Redesigning a helical minibinder against CipC, substitution by substitution

The starting design is a 78-residue minibinder, a short loop followed by two helices, that lies across the helices of the fungal protein CipC. Every structure and every effect on binding described here is computed rather than measured.

Target sequence: MGWFSDDSDQADAYNQVTHSPHKAELSHELLGAAAAYEAQKAYEKHCSENGTVDSYALNGKPDSHAEAKELMAGFAGAFLDRVIETKGLDYIDKKKAGHEAQNHLDELVADDNY

Starting design: HSLFPLTRAERRIYRKLIRKVRRALREYIDEMLRLFENGSPEERERALRRFERKLDRAFDEFEREFDRELAREAAAAQ

Backbone model:
Amino acid sequence: MGWFSDDSDQADAYNQVTHSPHKAELSHELLGAAAAYEAQKAYEKHCSENGTVDSYALNGKPDSHAEAKELMAGFAGAFLDRVIETKGLDYIDKKKAGHEAQNHLDELVADDNY
Amino acid sequence: HSLFPLTRAERRIYRKLIRKVRRALREYIDEMLRLFENGSPEERERALRRFERKLDRAFDEFEREFDRELAREAAAAQ
Repeated sequence: MGWFSDDSDQADAYNQVTHSPHKAELSHELLGAAAAYEAQKAYEKHCSENGTVDSYALNGKPDSHAEAKELMAGFAGAFLDRVIETKGLDYIDKKKAGHEAQNHLDELVADDNY
Repeated sequence: HSLFPLTRAERRIYRKLIRKVRRALREYIDEMLRLFENGSPEERERALRRFERKLDRAFDEFEREFDRELAREAAAAQ
């Protein structure tokens, strides 16, 4: 049994974030729950691939603990990088668009040099 | 990807957000792994709440710093 069941609030948060990754208004609570669920799924996958039981209730000695930590950090990091991109960059774009609209539209050049 | 080019100061503010979020995530993952063998549901919930609080603070600080930087840039353009 993992930390969170597949019908938990955390699993719901994960699904909401993955299906709506560009919502600038995603709450920090939703993002935290989604990251926690993603980390659990990454750890369960790691345990399954390395012969460890994928239920935390049945888990043996964590001889792959360092590998599980890196795998979970990698999956959660990539997820949060995508979330940071949508939330942080969307805030930037919203503020600069409002600022530039007040100053002049000719300063709203395309971001094709990114 | 942002639709607008960022100044050096704006990029620094955004990178600070990135560093804080990554640090918070690393700390959360470490805590959850420590709780894996003997953590109670209450301990796991507290770890999640600490992580959420760190995220809230990081984004709030980022938004305030970014707003201040935009105001500074607008004043300099006059």

The binder's first helix lays V21, L25, I29 and L33 along the target's I84, L80, A76 and M72, while its R22 and D30 form salt bridges with the target's D81 and K69. The second helix sets F51 against the target's G32, and F59, F62 and F66 along the stretch from I84 to K96. Each trial alters the best design so far, called the template.

Trial 1 makes H1M+L6E+E37R+R44H. In the binder, H1 grazes the target's L89 and D93, L6 rests on I92, E37 has no stable partner, and R44 leans on W3. Once this variant is adopted, the binder is predicted to hold the target more loosely, and no reliable pose emerges. A charge beside the nonpolar I92 may be costly, but the four substitutions cannot be separated. The starting design remains the template.

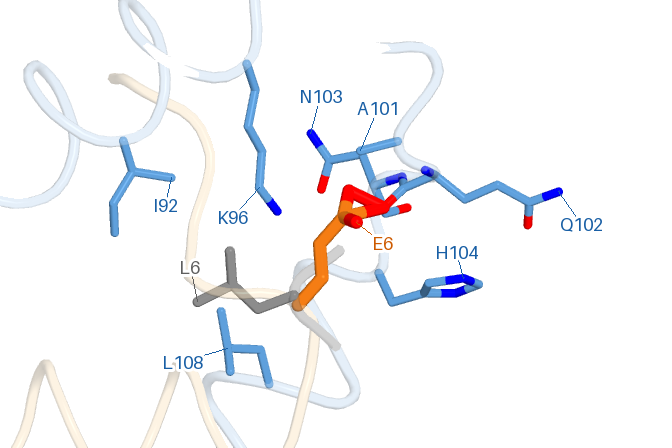
L6E near the target's I92 and K96, with the old side chain gray, the new one orange and target residues blue. Dashes in these pictures mark polar contacts in a single prediction; some don't hold up in repeat predictions, and the text doesn't count them.

Trial 2 makes L55S, replacing a leucine that only brushes the target's H28 and G32. The change seems to do little to predicted binding, so the template stays. Serine sits against H28, the pose shifts, and the binder's L33 and F51 lose the target's H65 and A35, respectively. The leucine apparently contributes little on balance.

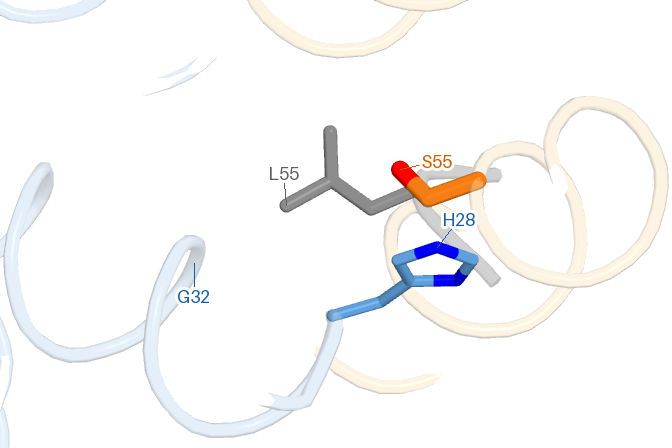
L55S beside the target's H28 and G32.

Trial 3 makes Y14Q, where the tyrosine covers the target's G88, L89 and I92. Predicted binding deteriorates against the template, and the substitution is dropped. The variant cannot be placed with confidence. A polar amide is probably a poor cover for this nonpolar patch.

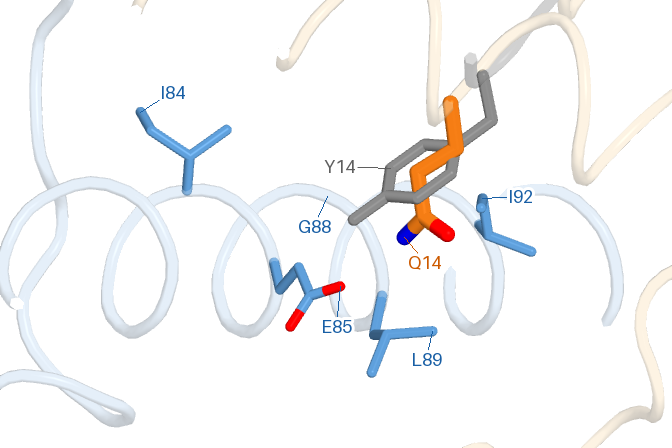
Y14Q with the target's G88, L89 and I92.

Trial 4 makes L48Y. The leucine lightly touches the target's Q10, G32, A33 and A36. Relative to the template, L48Y weakens the predicted association and is set aside. No dependable pose results. Glycine and alanine let a partner helix come close, which may leave too little room for a rigid ring.

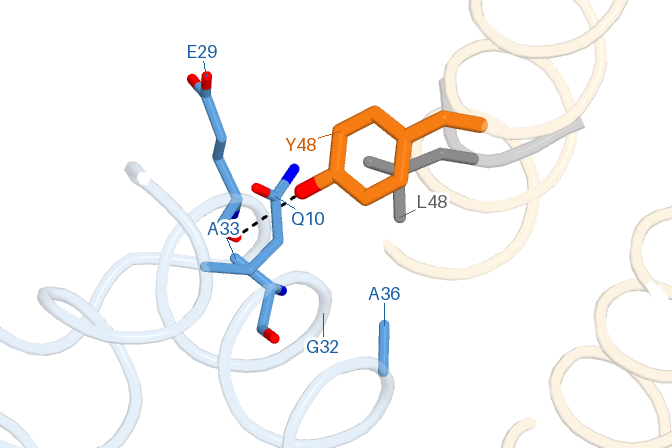
L48Y facing the target's Q10, G32, A33 and A36.

Trial 5 makes P5F+E10H+R11H+Y14E. The binder's P5 skims the target's K96, E10 forms a salt bridge with that lysine, R11 has no lasting contact, and Y14 lies on G88, L89 and I92. With these in place, binding is expected to loosen, and the template is unchanged. The pose is uncertain. Losing the salt bridge and charging position 14 are both plausible causes.

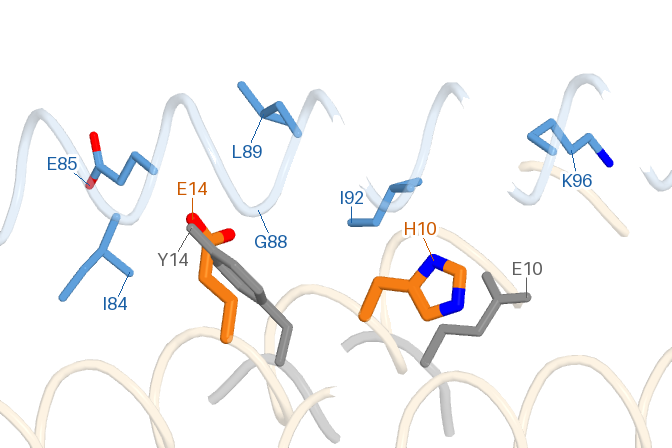
Y14E and E10H near the target's G88, L89, I92 and K96.

Trial 6 makes F62N, removing a ring that nestles against the target's G88, Y91 and I92. The change seems to hurt predicted binding and is not kept. No convincing complex forms, probably because the small, polar asparagine cannot fill the space over the glycine or match its hydrophobic neighbors.

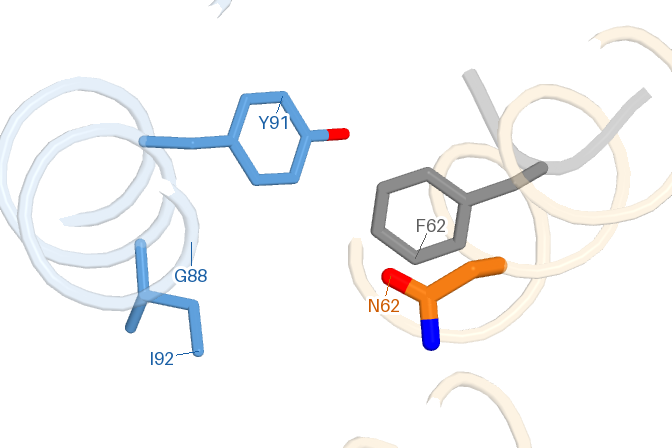
F62N with the target's G88, Y91 and I92.

Trial 7 makes S2N+E52L+L55M+F66Y. The binder's S2 hydrogen-bonds to the target's D93, E52 lies against E29, L55 grazes H28 and G32, and F66 contacts Y91, I92, K95 and K96. Modelled binding falls below that of the template, which stays. Without a trustworthy pose, the contacts cannot show which substitution is responsible.

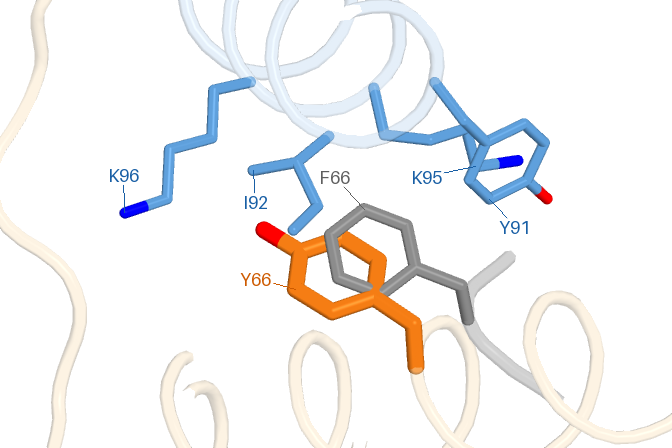
F66Y among the target's Y91, I92, K95 and K96.

Trial 8 makes A74L near the end of the second helix, where alanine scarcely reaches the target's H99. Compared with the template, A74L strengthens the predicted association, and the variant becomes the new template. Leucine packs against H99, so its extra length probably extends the interface. Elsewhere, the binder's L17 gains the target's I84, while Y14 loses G88 and I92.

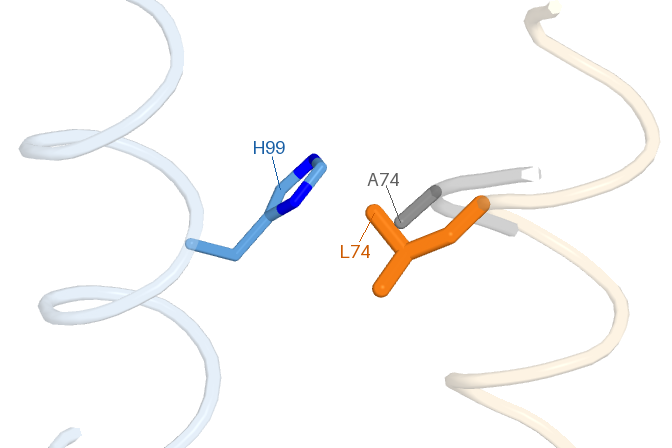
A74L beside the target's H99.

Trial 9 makes I29V, shortening a side chain that sits on the target's M72 and A73. The variant is predicted to bind more loosely and is discarded. Valine keeps M72 and touches K69, but no longer reaches A73. Isoleucine's extra carbon likely gives the snugger fit.

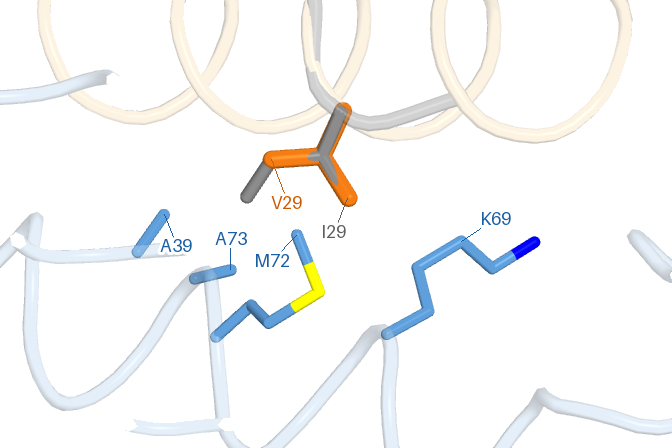
I29V with the target's K69, M72 and A73.

Trial 10 makes E63Q, where the glutamate lies against the target's Y91. The change seems to hurt modelled binding, so the glutamate stays. Glutamine still touches Y91. Farther off, the binder's D30 gains packing against the target's K69, while F4 loses E100 and F36 loses Y56. The local contacts do not explain the result.

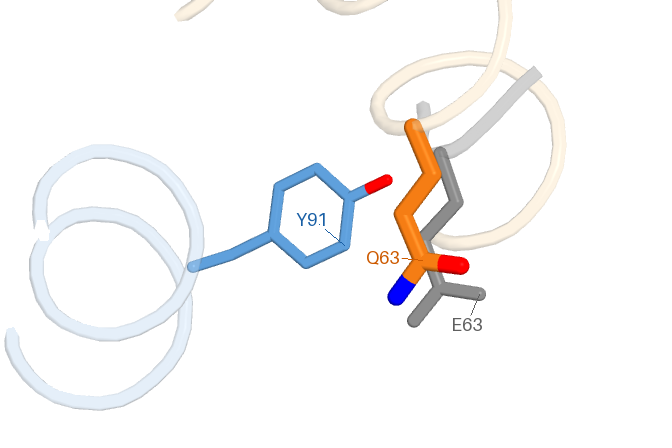
E63Q next to the target's Y91.

Trial 11 makes the same exchange elsewhere, E52Q, at a glutamate resting on the target's E29. Predicted binding improves over the template, and Q52 is carried forward. Glutamine keeps the packing and adds a hydrogen bond to the backbone of E29, while the binder's Y14 regains the target's G88. The amide probably both relieves repulsion between the acids and supplies a donor that glutamate lacks.

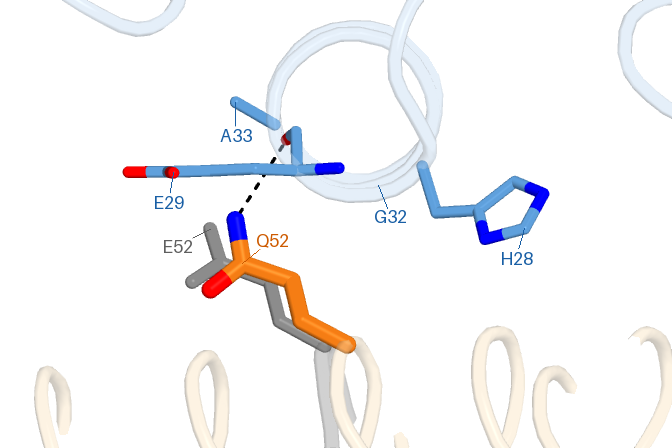
E52Q by the target's H28 and E29.

Trial 12 makes Y14L. The tyrosine now lies on the target's E85, G88 and L89. Relative to the template, Y14L strengthens the computed association and is kept. Leucine touches the same residues, and the binder's L6 gains the target's L89 while I18 loses I84. Taken with the glutamine and glutamate variants, this suggests that the site needs nonpolar character rather than an aromatic ring.

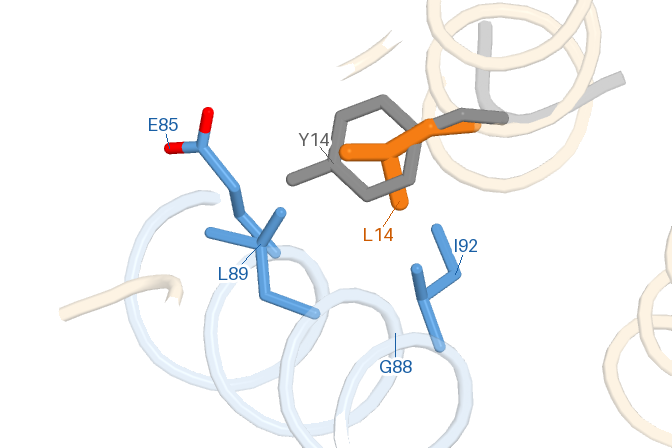
Y14L with the target's E85, G88 and L89.

Trial 13 makes R26E+F36Q+L48M+F66Q. The binder's R26 forms a salt bridge with the target's E70, F36 rests on W3, L48 on Q10 and A33, and F66 on Y91, I92, K95 and K96. Once this variant is adopted, the binder is predicted to grip more tightly, and all four substitutions enter the template.

Q36 hydrogen-bonds to the target's W3 and the backbone of M1, E26 lies against K69, M48 settles on G32 and A33, and Q66 retains Y91 and I92. The binder's D30 gains a hydrogen bond to the target's H65, although V21 and L25 lose L80. Polar bonds to the target's N-terminal loop may help, as may an acid near K69, but no substitution can be credited individually.

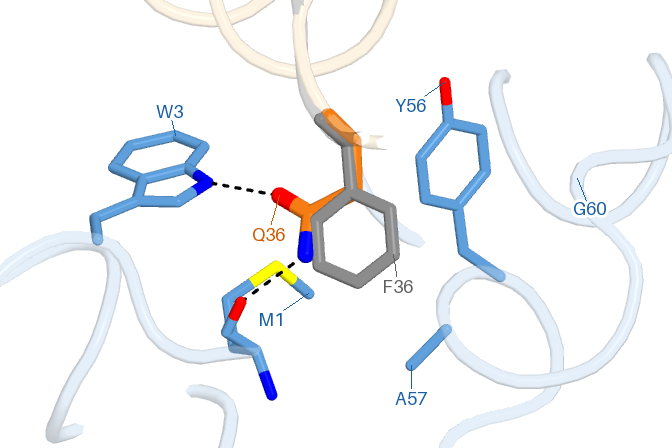
F36Q near the target's M1 and W3.

Trial 14 makes R22Y. The arginine lies over the target's G77 and forms a salt bridge with D81. The change seems to hurt predicted binding, and the template keeps its arginine. Tyrosine rests on A73 and G77, but that packing probably cannot repay the lost charge pair.

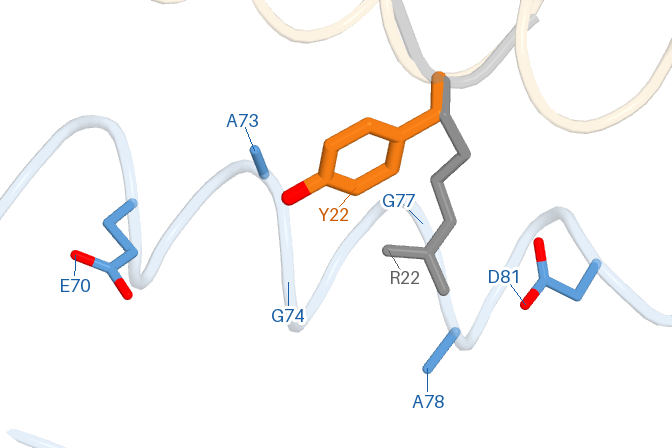
R22Y with the target's A73, G77 and D81.

Trial 15 makes E26D+M32I+Q36E+Q66M. The binder's E26 touches the target's K69, M32 rests on W3, Q36 bonds to M1 and W3, and Q66 meets Y91 and I92. Predicted binding deteriorates sharply, so the template stands. The shorter D26 hardly reaches K69, while I32 and M66 keep their partners. E36 bonds to the target's H65 and, through backbone, to W3, but the bond to M1 is gone, as is the one from the binder's D30 to H65. This rearrangement may contribute, though the cause is not isolated.

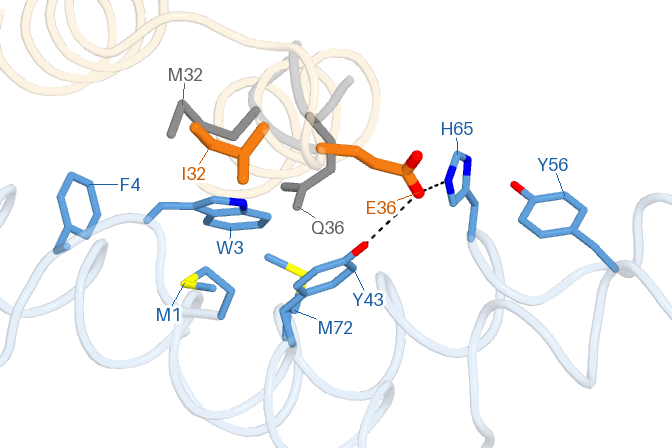
Q36E and M32I near the target's M1, W3 and H65.

Trial 16 makes L17I+Y28K+L33M+F62W. The binder's L17 touches the target's I84, Y28 covers A36, L33 sits among M1, W3, H65, A68, K69 and M72, and F62 meets G88, Y91 and I92. Against the template, the predicted association is much weaker, and the variant is dropped. It has no credible pose. Reshaping several packed side chains at once, with a charge added near A36, may be more than the interface can absorb.

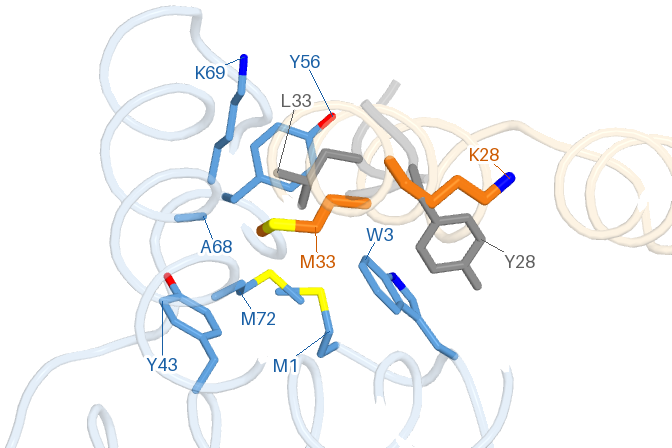
L33M and Y28K, laid onto the template's pose, near the target's W3, A68, K69 and M72.

The best design overall comes from trial 13 and carries Y14L+R26E+F36Q+L48M+E52Q+F66Q+A74L. It has a confidently modelled interface and is predicted to bind far better than the starting design.

Final design: HSLFPLTRAERRILRKLIRKVRRALEEYIDEMLRLQENGSPEERERAMRRFQRKLDRAFDEFEREQDRELARELAAAQ

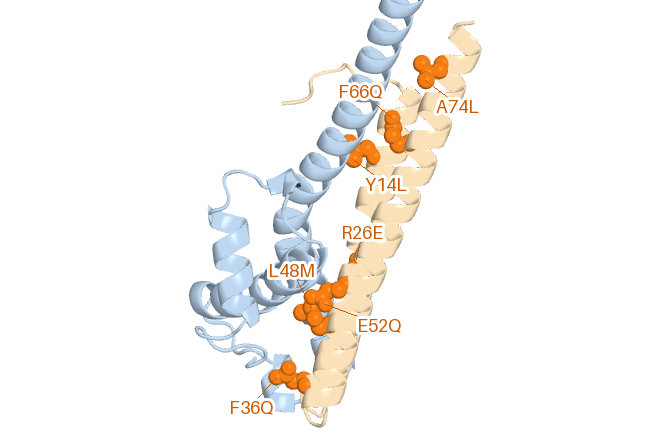
The final complex, with the target pale blue, the binder pale orange and the side chains that differ from the start as orange spheres.

Against CipC, the predictions favor well-fitted nonpolar side chains: leucine at binder position 14 and phenylalanine at 62 around the target's G88, isoleucine at 29 on M72, and leucine at 74 reaching H99. The binder's L33 also lies in a rich packing site, though it is never tested alone. Among polar residues, they favor arginine at 22 opposite the target's D81, neutral glutamine at 52 beside E29, and glutamate at 63 by Y91. The binder's E26, Q36, M48 and Q66 are supported only as a group, while position 55 tolerates serine. The predictions argue against polar replacements at 14 or 62, tyrosine at 48, shortening position 29, and trading the salt bridge at 22 for packing.